Side-chain changes in a nanobody against a Bacillaceae voltage-gated potassium channel

The surface covered by the nanobody combines a short helix, the loops on either side of it and an adjoining strand, and offers aliphatic side chains, lysines and exposed backbone. It belongs to a voltage-gated potassium channel from Bacillaceae, of which the sequence here may be a single domain. All structures and binding outcomes described below come from computation, not measurement.

Target sequence: MNYTNQDHIIIIGWNKKSESAINELLKSNQKVEVVLIDTLERSPVDVSNERVHYIQGSPTEKETLYKANINKAKSVIVFSDDTIPDSSLRDAKTLNVAIVV

Starting nanobody (VHH) sequence: EVQLVESGGGTVQPGGSLRLSCEVSGTLSRIVMIGWDRQAPGKQRELVATILLGDVLIYADSVKGRFAISRDKDKNTVYLEMNNLKPEDTAVYYCDVRDYNPRTDDGTESWGQGTQVTVSS

In silico complex, binder last:
Amino acid sequence: MNYTNQDHIIIIGWNKKSESAINELLKSNQKVEVVLIDTLERSPVDVSNERVHYIQGSPTEKETLYKANINKAKSVIVFSDDTIPDSSLRDAKTLNVAIVV
Amino acid sequence: EVQLVESGGGTVQPGGSLRLSCEVSGTLSRIVMIGWDRQAPGKQRELVATILLGDVLIYADSVKGRFAISRDKDKNTVYLEMNNLKPEDTAVYYCDVRDYNPRTDDGTESWGQGTQVTVSS
Repeated sequence: MNYTNQDHIIIIGWNKKSESAINELLKSNQKVEVVLIDTLERSPVDVSNERVHYIQGSPTEKETLYKANINKAKSVIVFSDDTIPDSSLRDAKTLNVAIVV
Repeated sequence: EVQLVESGGGTVQPGGSLRLSCEVSGTLSRIVMIGWDRQAPGKQRELVATILLGDVLIYADSVKGRFAISRDKDKNTVYLEMNNLKPEDTAVYYCDVRDYNPRTDDGTESWGQGTQVTVSS
């Protein structure tokens, strides 16, 4: 189902880091909505929480990003278990996000 | 009206390198995505690499570690560095942009005419 609200945070990738980041975002801001993108068949997050949403799909499929309403998102954060070295700097104001080796 | 002009394609041997450039002109409101797709003969168009809002980089699994996307905001140009090229990388490469205008609530996608990359011995 498509996400239709705005000013939300899109989180790409489910792992221990993104789980922790989602919990901290929800605690630090009582109005924030989070949209998680992963390929898992079942939502790894509790979708009974109205501020947490799950979109199944690959972030390399543009339709997945459109279902998460990326046009109106406040920000996008990627969490990856990839081991590829990436010297790209994260500039997240509240989270340090890296594509890690 | 946004225009994208790709350049830098060509024919290389396996293991070779190319650098694609995409010059962007026109008026943009809020860039949501800007990057590169490709389409090989008889196949569907696929994302290669893109820069999302917040300067977040997404790569297709097939190109991770070999391709690097970057952007020069001063020149309004997007680059794709392609290294260790393989025959399966042969395709027309398109630069594209997704722009969102919050005043009109319109999202538009624009792309160029493409540049051919051929990897063959």

Residues are numbered sequentially along each chain, without an antibody numbering scheme. Changes are always in the binder, and each variant is built on and compared with the current lead, initially the starting design.

In the starting complex, binder D37, D96 and E109 form salt bridges with target K62, and binder D105 pairs with target K72. CDR2 residues L52, L53, V56 and I58 cover a largely nonpolar patch that includes target P59, L65, I70, V76 and V78. Target N71 hydrogen-bonds to binder R30 through its backbone and also to binder R98.

G107→A, in CDR3, ranks higher than the starting design. The glycine has no persistent contact, whereas the alanine grazes target N71, and binder M33 gains a contact with target K62. The added methyl group may help by restricting the loop as much as by touching the target. This variant becomes the current lead.

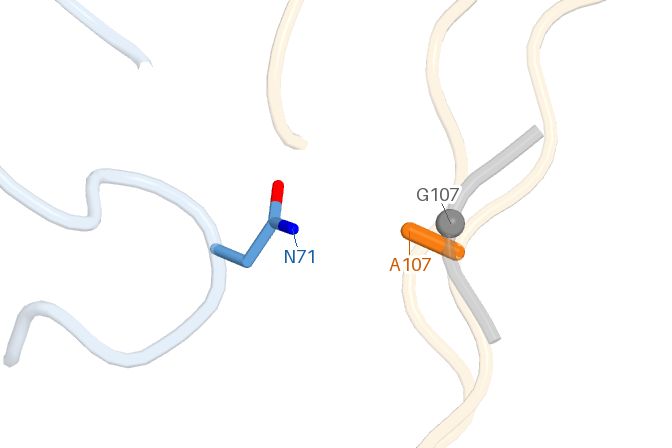
G107→A beside target N71, with the old side chain in gray, the new one in orange and target residues in blue. The close-ups each come from a single predicted structure, whose polar contacts are dashed; the text counts only contacts that most of the models share.

I58→F + Y100→R ranks lower and is set aside. In CDR2, F58 keeps the isoleucine's contacts with target P59 and T60 and extends to V78. In CDR3, R100 trades the tyrosine's packing against target N71 and K72 for a hydrogen bond to the N71 backbone. Binder R30 loses its backbone hydrogen bonds, binder L52 leaves target L65, and binder R45 comes near the like-charged target K62. These costs plausibly outweigh the gains, though neither change can be blamed alone.

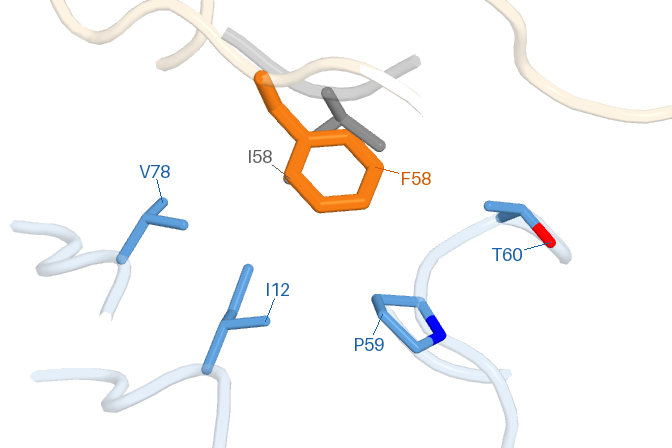
I58→F with target I12, P59, T60 and V78.

R98→F is predicted to be harmful, so the arginine stays. In CDR3, R98 lies against target Y66 and hydrogen-bonds to N71. Phenylalanine touches both but cannot make the hydrogen bond, and binder M33 loses its contact with target K62. An aromatic ring appears to be a poor substitute for the polar tip of arginine here.

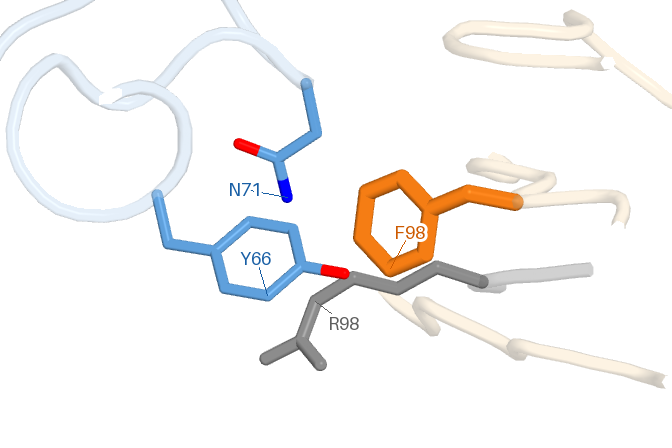
R98→F with target Y66 and N71.

R30→L + L53→F + Y59→S + D105→Y is far less likely to bind, by the model, and is discarded. No reliable binding arrangement emerges, so only the old contacts can be read. Leucine cannot reproduce the side-chain hydrogen bonding of R30 to the backbone of target N71 and A73, and tyrosine cannot replace the salt bridge from D105 to target K72. Binder L53 had rested on target A73 and V76, while binder Y59 only skimmed T60. Losing the polar anchors is one possible cause.

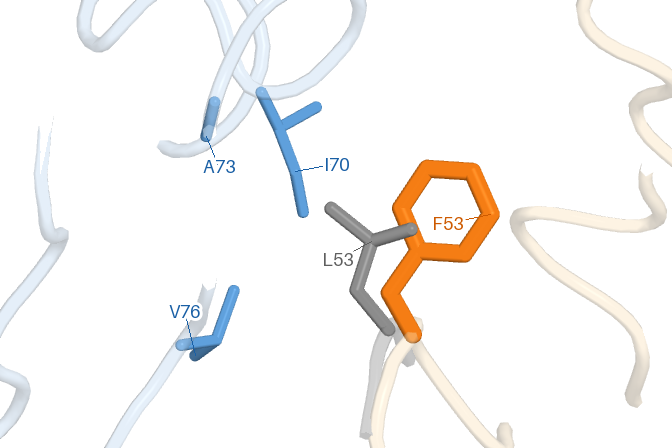
L53→F, laid onto the earlier design's pose, with target I70, A73 and V76.

With R98→L, the design ranks lower and the lead stands. Leucine retains the contact with target Y66 but gives up the hydrogen bond to N71. The nanobody also settles in a different position, and binder I58 parts from target P59. As with phenylalanine, covering Y66 seems insufficient.

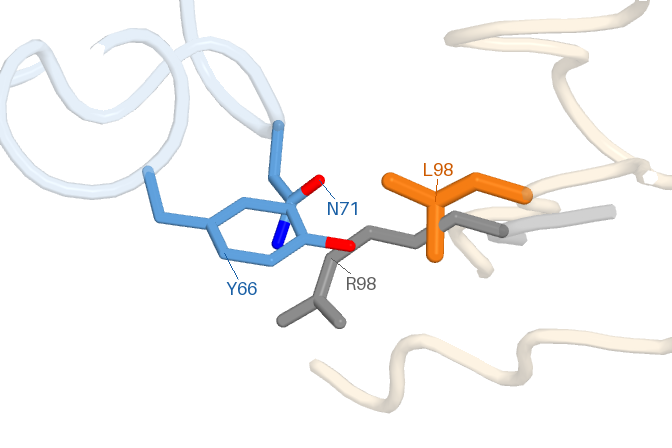
R98→L with target Y66 and N71.

L52→V is predicted to be harmless but no improvement, and is not adopted. This CDR2 leucine contacts target L65 and I70, whereas the shorter valine contacts I70 and V76. Binder V56 loses target V78, and binder I58 loses target P59. The patch apparently accepts either aliphatic side chain, with some rearrangement.

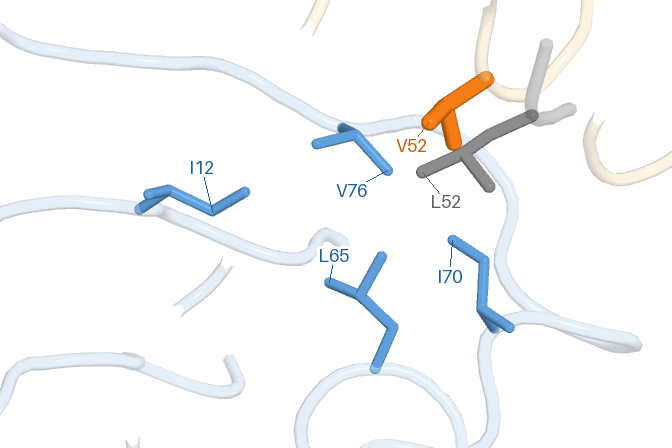
L52→V with target I12, L65, I70 and V76.

L52→P + Y100→P ranks far lower and is dropped. The model cannot place this nanobody with any certainty. In the lead, L52 meets target L65 and I70, and Y100 lies along target N71 and K72. Proline has less reach, lacks a backbone NH and constrains the chain, so either change could remove packing and distort its loop.

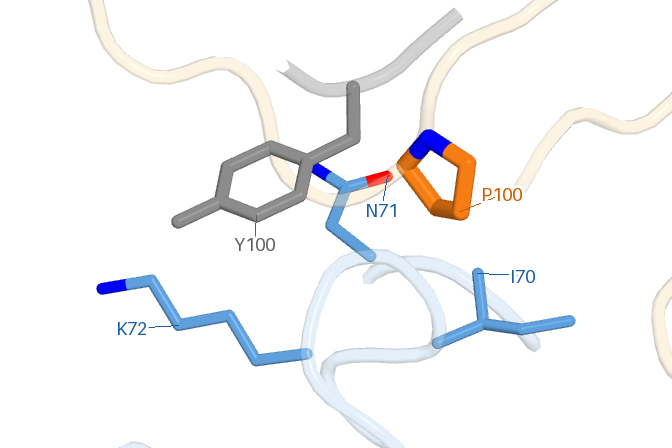
Y100→P, laid onto the earlier design's pose, with target I70, N71 and K72.

V32→S, in CDR1, makes the design less likely to bind, by the model, and valine is kept. Valine sits against target I70 and N71. Serine still touches I70 and adds a hydrogen bond to N71, while binder M33 also reaches I70. The contacts alone would not suggest a loss; perhaps the new bond fails to repay the cost of burying a hydroxyl and giving up nonpolar surface.

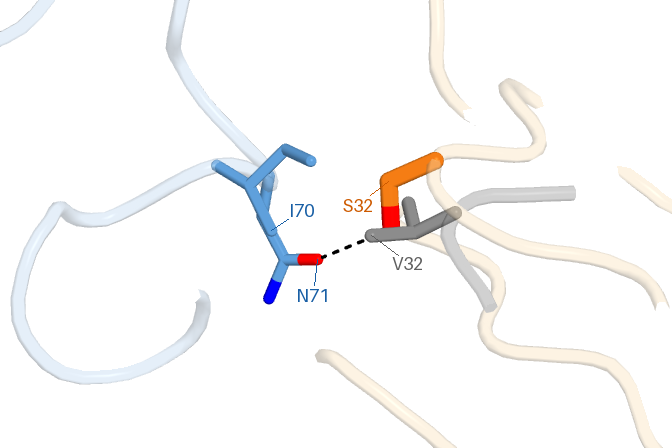
V32→S with target I70 and N71.

R98→I is predicted to be harmful and is not carried forward. Isoleucine preserves the contact with target Y66 but not the hydrogen bond to N71. Binder E109 also loses its hydrogen bond to Y66, and binder L47 and I58 lose target K62 and P59, respectively. Phenylalanine, leucine and isoleucine differ in shape yet all lack arginine's bond to N71, which points to that polar interaction as the shared deficit.

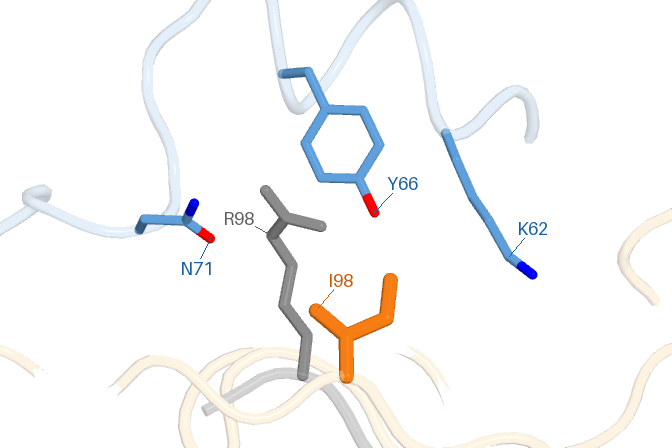
R98→I with target K62, Y66 and N71.

For R30→Y + L52→Y + V56→K + Y100→M, the ranking is far lower and the lead is retained. The predicted complex is too uncertain to interpret. The changes remove the arginine that bonds to the backbone of target N71 and A73, enlarge the residue facing L65 and I70, put a charge where valine met V76 and V78, and take the ring away from N71 and K72. Any of these could contribute.

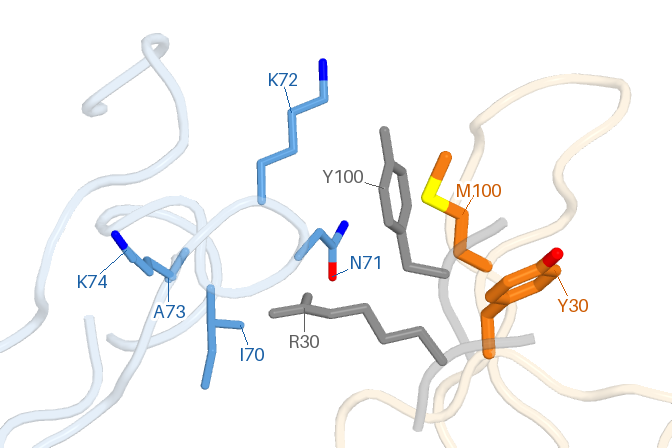
R30→Y + Y100→M, laid onto the earlier design's pose, with target I70, N71, K72, A73 and K74.

L57→P + I58→L, both in CDR2, ranks higher. L58 keeps the contacts with target P59 and T60 and adds V78. P57 brushes V78, where leucine had no lasting contact, while binder L52 loses target L65. Proline may steady the loop as L58 fits the patch, but their effects are not separated, and reaching V78 is no guarantee, since F58 does so too. Both changes enter the current lead.

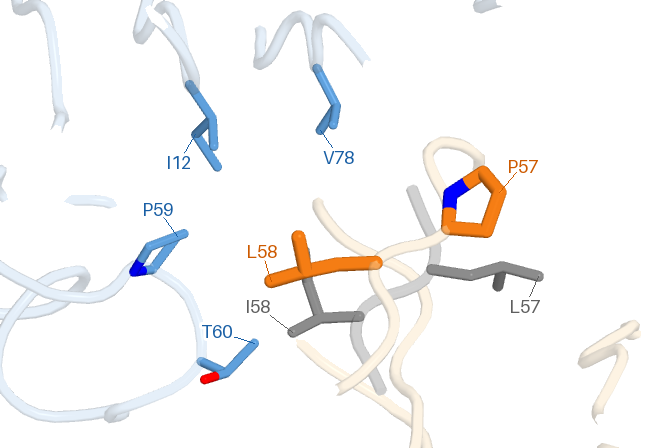
L57→P + I58→L with target I12, P59, T60 and V78.

S29→H + M33→L + I34→L + D106→R is predicted to be helpful, and the whole set joins the current lead. Of these, only CDR1 position 33 has persistent contacts: methionine touches target K62 and L65, and leucine only K62. Positions 29 and 34 in CDR1 and 106 in CDR3 have none before or after. The contacts do not explain the gain, which may reflect loop conformation.

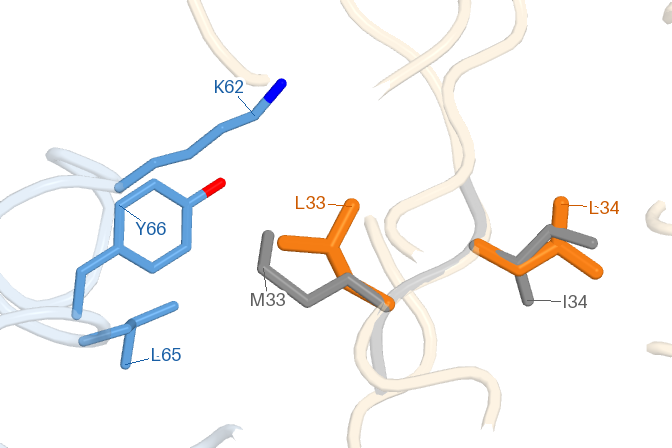
M33→L + I34→L with target K62, L65 and Y66.

E109→D, in CDR3, leaves the ranking about level, and glutamate is retained. Glutamate forms a salt bridge with target K62 and a hydrogen bond to Y66, whereas the shorter aspartate only brushes Y66. Those bonds thus appear dispensable, perhaps because binder D37 and D96 still pair with K62.

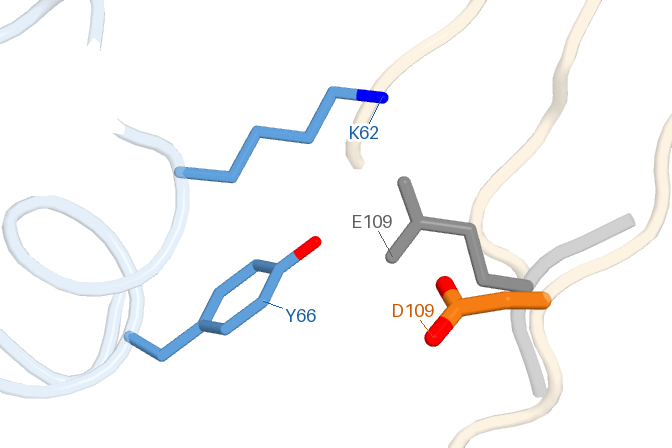
E109→D with target K62 and Y66.

L28→I + L53→F + L58→I + A107→P is far less likely to bind, by the model, and is rejected. F53 adds target A73 to the leucine's contacts with I70, S75 and V76. I58 makes only glancing contact with target P59, T60 and V78, where L58 sits firmly, and with I12. Position 28 stays clear of the target, and P107 grazes target N71 as alanine does. The larger ring may prop CDR2 away from the surface, or proline may strain CDR3.

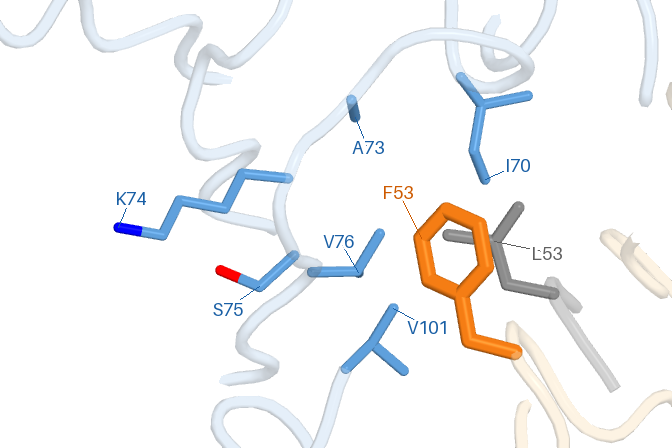
L53→F with target I70, A73, K74, S75, V76 and V101.

L53→Y + D55→T ranks far lower, leaving the lead unchanged. Y53 hydrogen-bonds to the backbone of target I70 and N71 and contacts target I70, V76 and V100, but no longer S75. T55 skims target V97 and A98, much as aspartate skimmed V97, and binder V56 gains target N96, V97 and A98. Meanwhile binder R30, L33 and L52 lose target A73, K62 and V76, respectively. The new contacts seem to come at the expense of the established fit.

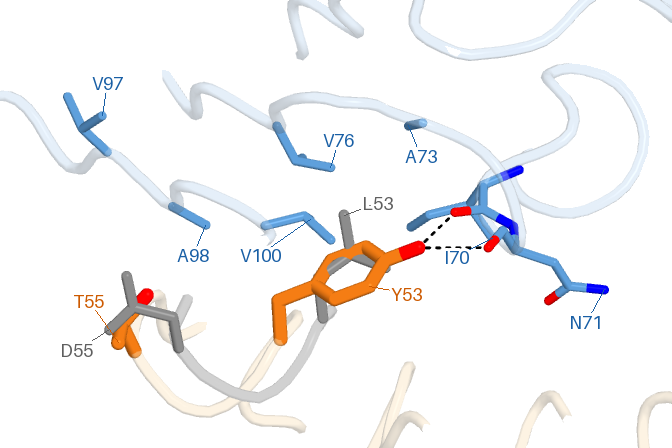
L53→Y + D55→T with target I70, N71, A73, V76, V97, A98 and V100.

P57→F + E109→M is predicted to be harmful and is not kept. F57 grazes target V78 as proline does, but binder V56 and L58 lose V78 and binder L52 loses target V76. M109 rests against target K62 without a salt bridge and drops the hydrogen bond to Y66. Because aspartate loses the same bonds harmlessly, looser CDR2 packing or the loss of negative charge is the likelier explanation.

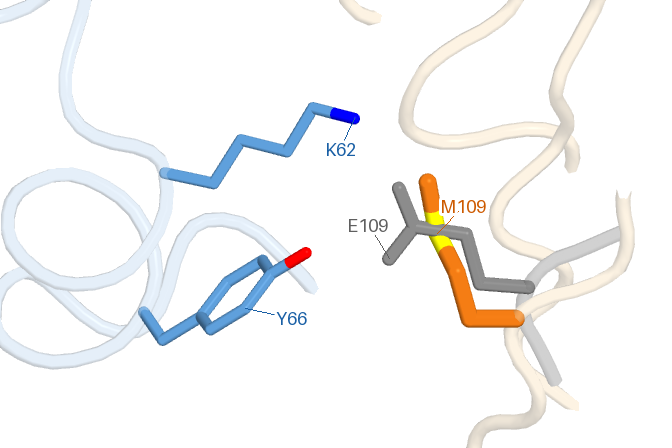
P57→F + E109→M with target K62 and Y66.

The best design overall carries S29→H + M33→L + I34→L + L57→P + I58→L + D106→R + G107→A. It ranks far above the start, and its interface is predicted with confidence.

Final nanobody sequence: EVQLVESGGGTVQPGGSLRLSCEVSGTLHRIVLLGWDRQAPGKQRELVATILLGDVPLYADSVKGRFAISRDKDKNTVYLEMNNLKPEDTAVYYCDVRDYNPRTDRATESWGQGTQVTVSS

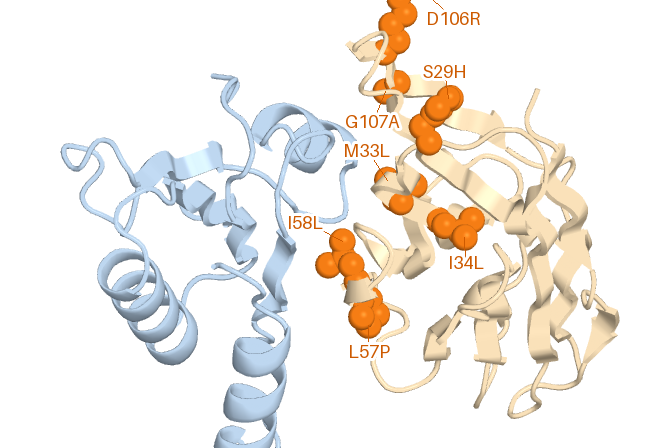
The final complex, with the target in pale blue, the binder in pale orange and side chains that differ from the start as orange spheres.

The predictions favor a binder that covers the target's nonpolar patch with aliphatic residues: valine at 32 against target I70 and N71, leucine or valine at 52, and L53, V56 and L58 across target I70, V76, V78 and P59, with P57 alongside. Arginine at 98 is the best-supported polar requirement, linking target Y66 and N71, and the small alanine is preferred to glycine at 107. The best design also keeps R30 on the backbone of target N71 and A73, Y100 along N71 and K72, and acidic partners for the target's lysines, D37 and D96 for K62 and D105 for K72, although none of these is tested alone. Position 109 accepts glutamate or aspartate.

The predictions disfavor nonpolar residues at binder position 98 and serine at 32. On the weaker evidence of combined changes, they also argue against aromatic residues at 52, 53, 57 or 58, a charge at 56, proline at 52, 100 or 107, and replacing R30 or Y100.